# A nanobody against a Myroides DUF4258 domain-containing protein

The surface covered by the nanobody was made mostly of β-strands, with exposed tyrosines and valines flanked by polar and charged side chains. It belonged to a DUF4258 domain-containing protein from Myroides, and the sequence used may be just one domain. All structures and outcomes here were model predictions, and none was checked by experiment.

Target sequence: MKFKHSWRLYPLLLIFGVFFYFHITGKRKRMEFYERAINEKIIDSNDWQKRTITYYLESGLEINCTPVDHWNINVGDSLVKTENTALFTIYKKNTEGVYFRYGSFDL

Starting nanobody: QVQLAESGGGLVQPGGSLRLSCSASGGSTFIGLWGWYRQAPGKQRELVASILIRRNDVTNYADSVKGRFTISRDNVEKRVYLEMNNLKPEDTAVYYCNADAGNKDYWGQGTQVTVSS

Here is the predicted structure of the unmutated complex.
Amino acid sequence: MKFKHSWRLYPLLLIFGVFFYFHITGKRKRMEFYERAINEKIIDSNDWQKRTITYYLESGLEINCTPVDHWNINVGDSLVKTENTALFTIYKKNTEGVYFRYGSFDL
Amino acid sequence: QVQLAESGGGLVQPGGSLRLSCSASGGSTFIGLWGWYRQAPGKQRELVASILIRRNDVTNYADSVKGRFTISRDNVEKRVYLEMNNLKPEDTAVYYCNADAGNKDYWGQGTQVTVSS
Repeated sequence: MKFKHSWRLYPLLLIFGVFFYFHITGKRKRMEFYERAINEKIIDSNDWQKRTITYYLESGLEINCTPVDHWNINVGDSLVKTENTALFTIYKKNTEGVYFRYGSFDL
Repeated sequence: QVQLAESGGGLVQPGGSLRLSCSASGGSTFIGLWGWYRQAPGKQRELVASILIRRNDVTNYADSVKGRFTISRDNVEKRVYLEMNNLKPEDTAVYYCNADAGNKDYWGQGTQVTVSS
């Protein structure tokens, strides 16, 4: 067998592959958000990372936001943006169930 | 600058029907919060109906028009409509289209609706 050191490369290839996979998927998600027109409700959020909140949209899109304490964006809010921009608008529902424009944010 | 254009107003007898239409010039994306407001002489402008244009539209109506008026939209023509049925003299007002298309608020010039015998 001529692969005396071949098995030692497998851990490195795995580490590199995992790193490359996360790098590519991260760029794809950011580009998808930027390119798409969005007009849908926020259905879930996740704050396990203290510096960011991840918002989940009806379509499966994810949005990572920091700093989040300035924006007060919640589950149930509607996110609206035109295509090819990072600028989005949040609509909130008042106590009577009527939506109003809360604010616009740049991701 | 985006301009909203209303049409469909006019004079109608009590119990009659009208259909208002609103569109935007200037090529804006057809999204956001659209609505109809009305203002009778000497009164404050009031919300009649609104539609949040999204994956699943959300509509709201003033109590005074619920069951009689219907707000809708046509995504191909990029228009918002107000179907007004069983009109009453108290519905007489200037009707304004409003659009909050993301980050800016737009108003039309208004269309007169008069309900009188």

Residues were numbered sequentially along each chain, not by an antibody scheme. At the start, the binder's CDR1 lay over target Val80, Thr82, Tyr91 and Tyr99. CDR2 stretched from target Asn39, Glu40, Lys41 and Ser78 to the same tyrosines, while CDR3 met Tyr91 and Arg101. Each candidate was made from the working design, the best so far, and compared with it. Every edit was in the binder.

## Gly32→Thr and Arg54→His

Gly32→Thr in CDR1 and Arg54→His in CDR2 were together predicted to weaken binding. Gly32 had only grazed target Val80 and Tyr91, while Arg54 had lain against Asn39 and Lys41 and hydrogen-bonded to Ser78. The candidate could not be placed reliably on the target, so neither edit could be singled out, and both were dropped.

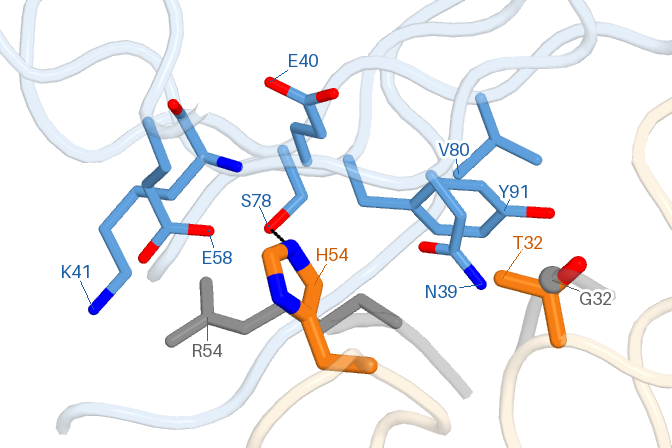
Arg54→His and Gly32→Thr near target Asn39, Lys41, Ser78, Val80 and Tyr91, with old side chains gray, new ones orange and target residues blue. The close-ups each come from a single predicted structure, whose polar contacts are dashed; the discussion ignores those that don't recur across predictions.

## Arg54→Leu and Val58→Tyr

The CDR2 pair Arg54→Leu and Val58→Tyr was predicted to strengthen binding. Leucine removed a positive charge from beside target Lys41 and, though it gave up the hydrogen bond to Ser78, nestled against Asn39, Glu40 and Ser78. Tyr58 kept valine's contact with target Tyr99, reached Lys93 and hydrogen-bonded to the Gly97 backbone. Less repulsion, the tyrosine's longer reach or both may have helped. Both edits entered the working design.

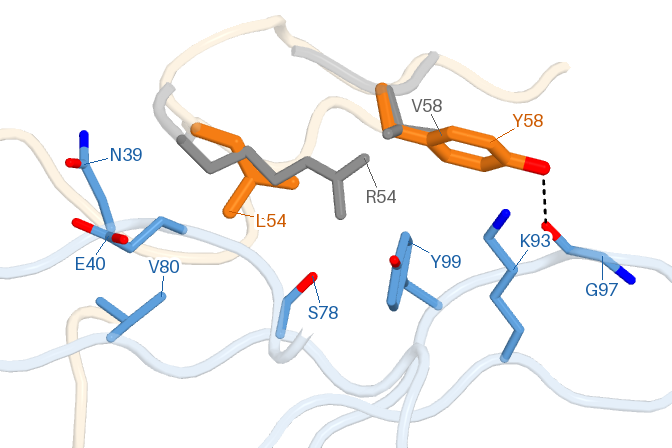
Arg54→Leu and Val58→Tyr with target Asn39, Glu40, Ser78, Lys93, Gly97 and Tyr99.

## Asn103→Asp

Asn103→Asp in CDR3 left predicted binding about the same. Asparagine had brushed target Leu87, Thr89, Arg101 and Ser104. Aspartate made a backbone hydrogen bond to Arg101, but its negative charge found no salt bridge. The working design kept Asn103.

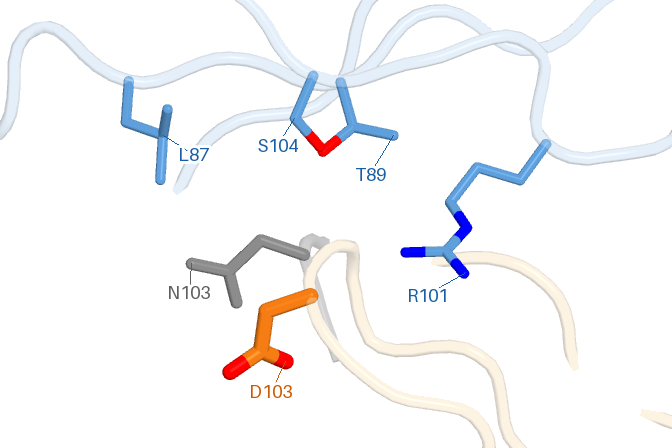
Asn103→Asp beside target Leu87, Thr89, Arg101 and Ser104.

## Ser50→Val and Asp100→Tyr

Combining Ser50→Val in CDR2 with Asp100→Tyr in CDR3 was predicted to weaken binding greatly. Ser50 had been only a faint neighbor of target Val98, whereas Asp100 had hydrogen-bonded to Tyr91 and formed a salt bridge with Arg101. No dependable complex emerged. Losing the acid was the likelier cause, though it was not isolated, and the pair was discarded.

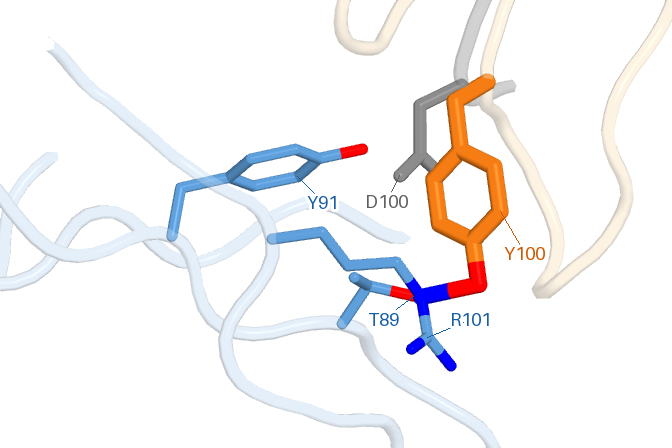
Asp100→Tyr with target Thr89, Tyr91 and Arg101.

## Leu54→Tyr

On its own, Leu54→Tyr was predicted to weaken binding sharply. Leucine had fitted against target Asn39, Glu40 and Ser78, but with tyrosine the binder's placement became uncertain. The large, rigid ring may have been hard to accommodate in the same arrangement. Leu54 stayed.

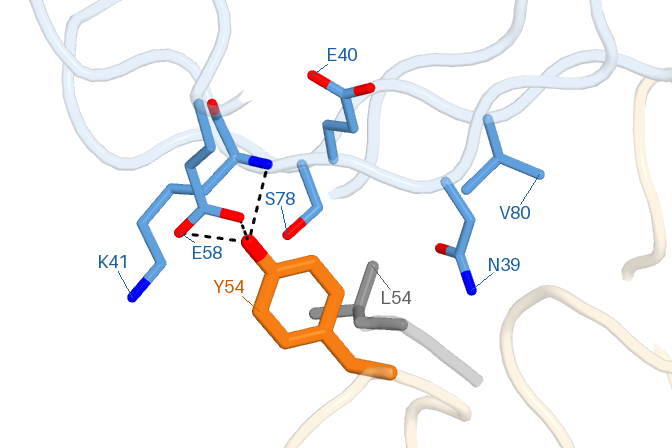
Leu54→Tyr among target Asn39, Glu40, Lys41, Glu58 and Ser78.

## Asp100→Tyr and Gly102→Tyr

Asp100→Tyr and Gly102→Tyr, both in CDR3, were predicted to weaken binding severely. The first again removed the charge partner of target Arg101. The second put a ring where glycine's backbone had hydrogen-bonded to target Thr89, possibly crowding or stiffening the loop. No credible binding arrangement was found, and neither edit was kept.

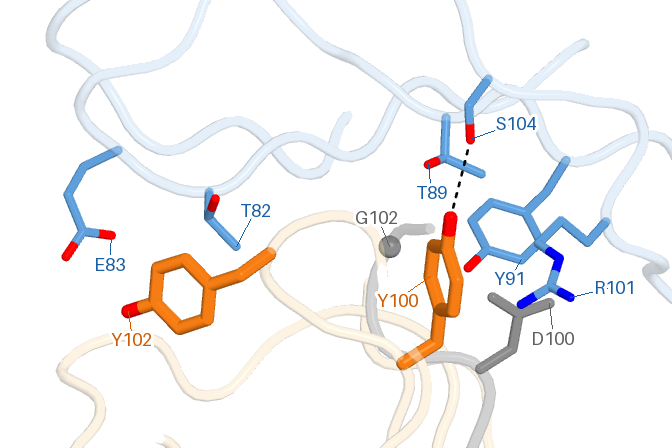
Asp100→Tyr and Gly102→Tyr near target Thr89, Tyr91, Arg101 and Ser104.

## Asn103→Val

The single edit Asn103→Val was predicted to strengthen binding. In place of asparagine's glancing contacts, Val103 made a backbone hydrogen bond to target Arg101, and binder Gly102 gained one to Ser104. Aspartate had made the same bond to Arg101 without benefit, so that bond alone did not explain the gain. The β-branched valine may have favored a better-fitting loop shape. It was carried forward.

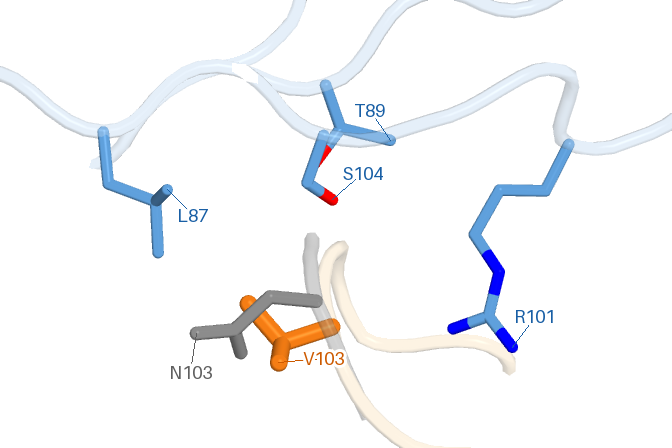
Asn103→Val beside target Leu87, Thr89, Arg101 and Ser104.

## Leu33→Pro and Lys104→His

Leu33→Pro in CDR1 with Lys104→His in CDR3 was predicted to weaken binding by a wide margin. Leucine had spanned target Tyr91 and Tyr99, but proline reached only Tyr91. Position 104 skimmed Arg101 either way. Binder Leu52 lost its contact with Tyr91, Asp100 its backbone bond to that residue, and Asn60 its contact with Val98, although Ile53 gained a backbone bond to Asn39. Proline may have distorted the binder around Tyr91. The candidate was set aside.

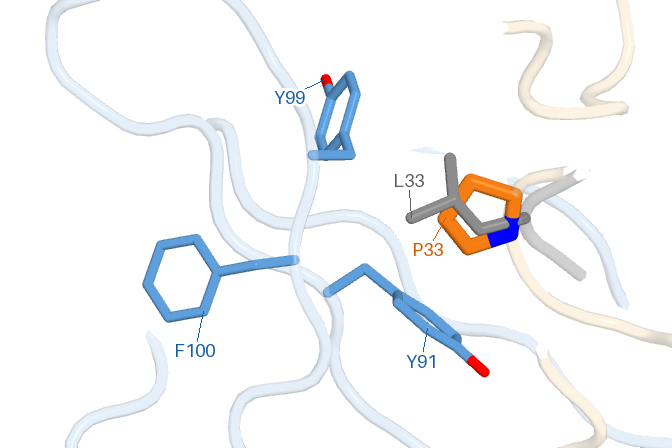
Leu33→Pro with target Tyr91, Tyr99 and Phe100.

## Leu54→Tyr and Asp105→Glu

Pairing Leu54→Tyr with Asp105→Glu in CDR3 was predicted to weaken binding drastically. Asp105 had made only slight contact with target Arg101, and the new contacts could not be read because the complex was too uncertain. Tyr54 alone had already done much the same, so little was learned about glutamate. The working design was unchanged.

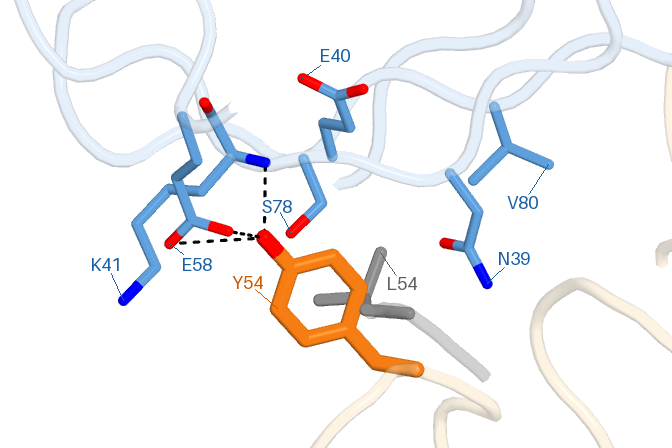
Leu54→Tyr with target Asn39, Glu40, Lys41, Ser78 and Val80.

## Leu54→Met and Tyr58→Asn

Together, Leu54→Met and Tyr58→Asn were predicted to weaken binding greatly. Methionine still touched target Glu40 and Ser78 but left Asn39. Asn58 kept Tyr99 while losing Lys93 and the bond to Gly97. A salt bridge from binder Arg55 to Glu40 and Val103's backbone bond to Arg101 also disappeared. CDR2 seemed to have loosened at both ends, and neither edit was retained.

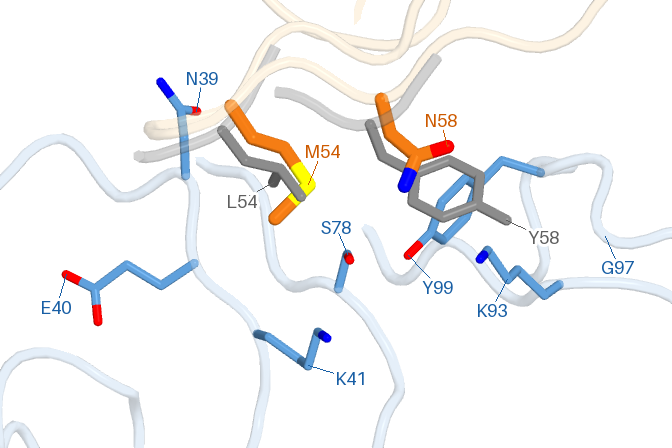
Leu54→Met and Tyr58→Asn with target Asn39, Glu40, Ser78, Lys93, Gly97 and Tyr99.

## Leu54→Gln and Asp100→Glu

The candidate carrying Leu54→Gln and Asp100→Glu was predicted to weaken binding sharply. Glutamine made the side chain facing target Asn39 and Ser78 polar, while glutamate kept the charge facing Arg101 but lengthened its reach. Either could have spoiled a close fit, and without a trustworthy structure they could not be told apart. Both were dropped.

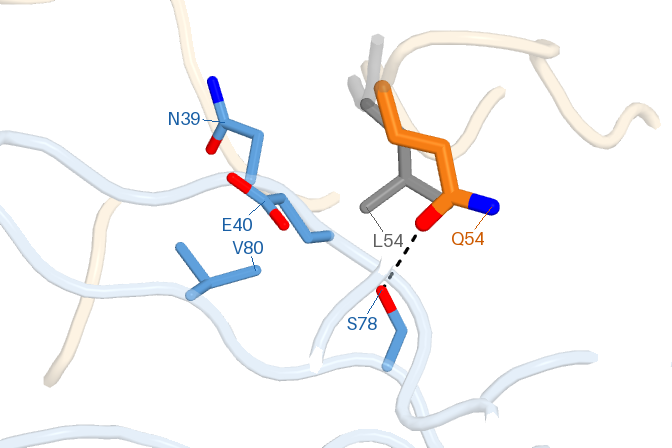
Leu54→Gln near target Asn39, Glu40, Ser78 and Val80.

## Thr29→Ser and Asp105→Ile

Thr29→Ser in CDR1 and Asp105→Ile in CDR3 were predicted to weaken binding. Serine, a methyl group smaller, only brushed target Thr82, where threonine had rested. Ile105 made no lasting contact and removed an acid from near Arg101. The backbone bond to Arg101 passed from binder Val103 to Gly102, and Arg55 reached target Glu58, but these shifts apparently did not compensate. The pair was not kept.

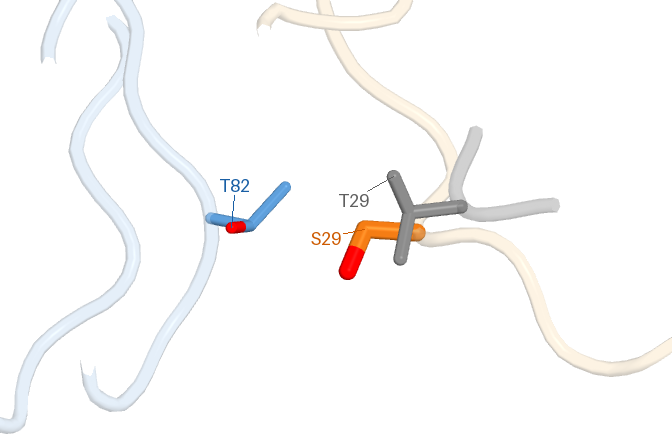
Thr29→Ser beside target Thr82.

## Phe30→Pro and Gly32→Asn

The CDR1 edits Phe30→Pro and Gly32→Asn were predicted to strengthen binding. Phenylalanine had held no consistent contact, whereas proline settled on target Thr82. Asn32 filled space that glycine had left beside Val80 and Tyr91 and hydrogen-bonded to the tyrosine.

Binder Thr29 gave up Thr82, Ile31 gave up Val80 and Leu33 gave up Tyr99. In exchange, framework Leu47 met target Val98, and Ile53 and Gly102 gained backbone bonds to Asn39 and Arg101, respectively. A stiffer loop and a new polar contact were both plausible contributors. The two edits joined the working design.

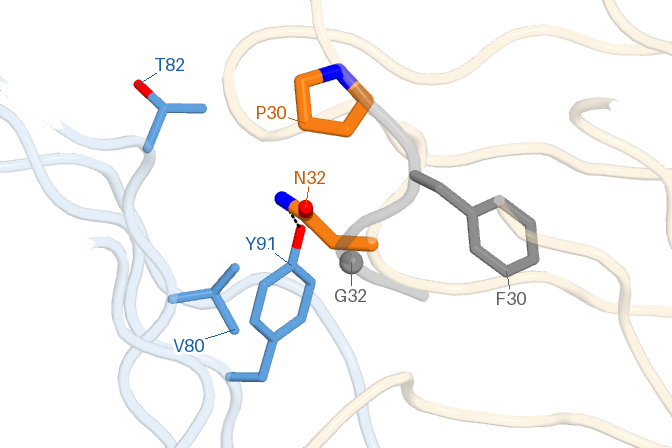
Gly32→Asn and Phe30→Pro with target Val80, Thr82 and Tyr91.

## Ile53→Pro and Tyr58→Gln

In CDR2, Ile53→Pro with Tyr58→Gln was predicted to weaken binding. Proline preserved the backbone bond to target Asn39, but glutamine held only Tyr99, losing Lys93 and Gly97. New contacts from binder Leu33 to Tyr99 and Leu54 to Lys41 did not appear to make up for this. Ile53 and Tyr58 remained.

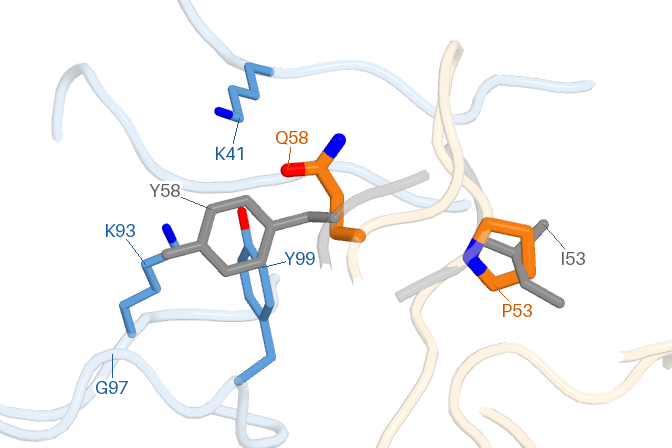
Tyr58→Gln and Ile53→Pro with target Lys41, Lys93, Gly97 and Tyr99.

## Leu33→Ile and Val103→Ser

Leu33→Ile and Val103→Ser were jointly predicted to weaken binding. Isoleucine added target Tyr99 to leucine's contact with Tyr91, while serine, like valine at this stage, only grazed Arg101. Binder Arg55 gained a salt bridge to Glu40, and Tyr58 lay closer against Gly97. However, Arg101 lost its backbone bond from binder Gly102 and a salt bridge that Asp105 had by now formed. That looser CDR3 grip may have outweighed the gains, and the edits were discarded.

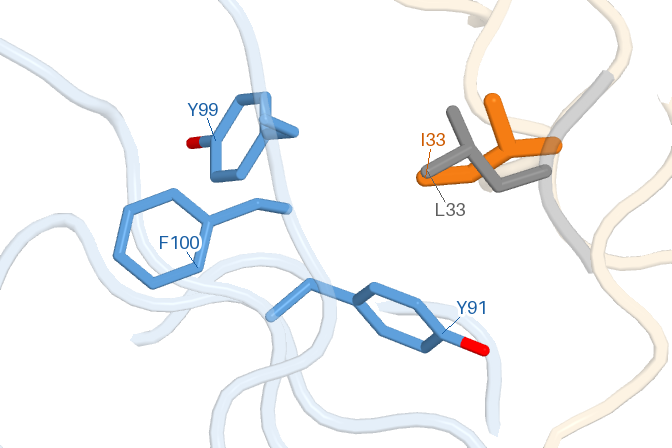
Leu33→Ile near target Tyr91, Tyr99 and Phe100.

## Leu52→Phe and Tyr58→Thr

The CDR2 combination of Leu52→Phe and Tyr58→Thr was predicted to weaken binding. Phenylalanine met target Tyr91 and Tyr99 as leucine had, while threonine fell short of Lys93 and Gly97. Binder Asn32 left Val80, Leu54 left Ser78, and Arg55 lost its main-chain bond to Asn39, although Val103 and Asp105 moved against Leu87 and Arg101. Extra bulk at 52 or lost reach at 58 may have shifted the binder. Neither edit was adopted.

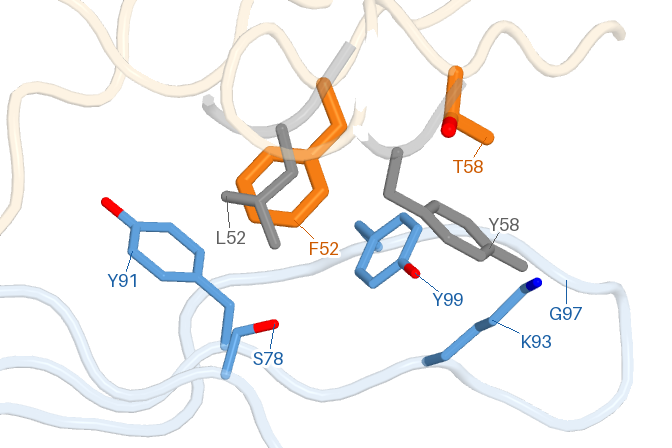
Leu52→Phe and Tyr58→Thr with target Ser78, Tyr91, Lys93, Gly97 and Tyr99.

## Leu54→Tyr and Arg55→Ile

The neighboring edits Leu54→Tyr and Arg55→Ile were predicted to weaken binding severely. This time tyrosine found a place against target Asn39 and Glu40, hydrogen-bonding to Glu58 and the Lys41 backbone, and binder Asp105 drew closer to Arg101. But Tyr54 missed Ser78, and Ile55 lost arginine's contact with Glu40 and its main-chain bond to Asn39. The ring may have fitted only at the cost of the loop's original seating. The working design stood.

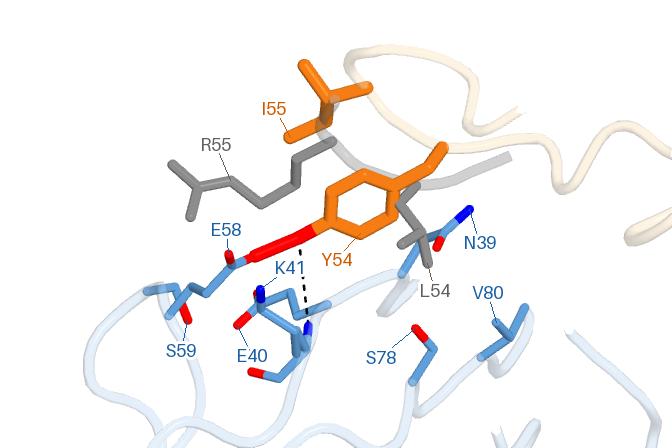
Leu54→Tyr and Arg55→Ile among target Asn39, Glu40, Lys41, Glu58 and Ser78.

## Leu33→Ile and Lys104→Leu

Leu33→Ile with Lys104→Leu was predicted to weaken binding. Isoleucine again touched both target Tyr91 and Tyr99, and position 104 stayed at the fringe of Arg101. Binder Val103 regained its backbone bond to Arg101, but Gly102's bond and Asp105's salt bridge were lost, as was Asn60's bond to Gly97. The CDR3 losses seen in both Ile33 candidates hinted that isoleucine shifted that loop, though it was never tried alone. Both edits were dropped.

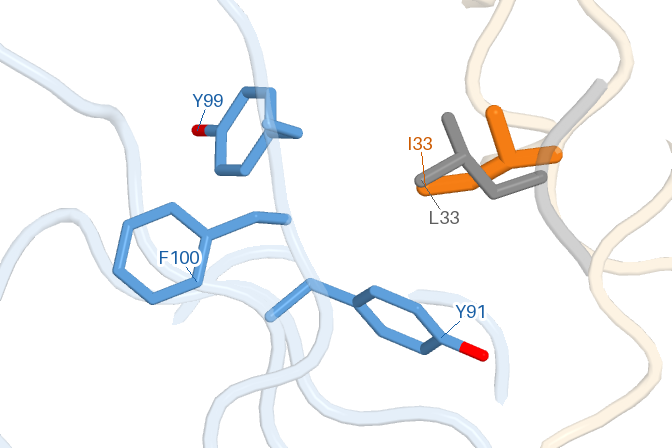
Leu33→Ile with target Tyr91, Tyr99 and Phe100.

## The resulting design

The best design carried Phe30→Pro, Gly32→Asn, Arg54→Leu, Val58→Tyr and Asn103→Val. Together these edits were predicted to strengthen binding greatly over the start, although the modelled interface was only moderately confident.

Final nanobody: QVQLAESGGGLVQPGGSLRLSCSASGGSTPINLWGWYRQAPGKQRELVASILILRNDYTNYADSVKGRFTISRDNVEKRVYLEMNNLKPEDTAVYYCNADAGVKDYWGQGTQVTVSS

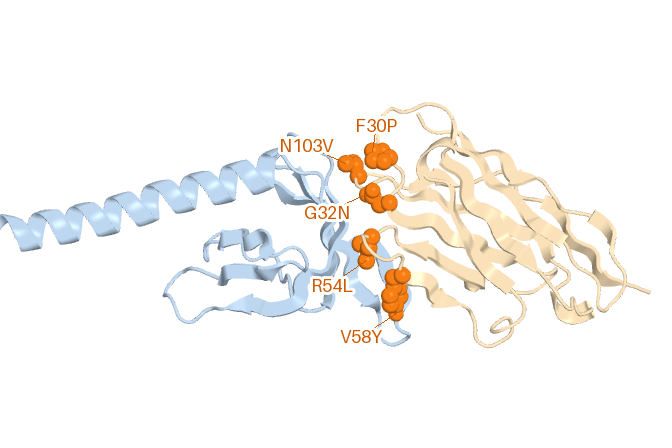
The whole final complex, with the target pale blue, the binder pale orange and side chains that differ from the start as orange spheres.

## What this target wanted from a binder

The predictions favored a binder that surrounded target Tyr91, with leucines at 33 and 52 for nonpolar contact and Asn32 and Asp100 for hydrogen bonds. Pro30 covered target Thr82 alongside. In CDR3 they favored aspartates at 100 and 105 to pair with target Arg101, glycine at 102 for a close backbone approach, and valine at 103, which probably acted through loop shape.

In CDR2 they favored a compact, nonpolar leucine at 54 against target Asn39, Glu40 and Ser78, with Ile53 and Arg55 bonding to Asn39 through their backbones. Position 58 did best with a tyrosine long enough to join target Tyr99, Lys93 and Gly97, while framework Leu47 and Asn60 covered Val98.

The clearest thing to avoid was tyrosine at 54, the only edit predicted to weaken binding when made alone. Replacing Asp100, Tyr58 or Leu33 was also disfavored every time, though always alongside another edit, and a positive charge beside target Lys41 was a plausible liability. New contacts did not reliably improve predicted binding, particularly when the hold on Asn39, Tyr91 or Arg101 slipped in exchange.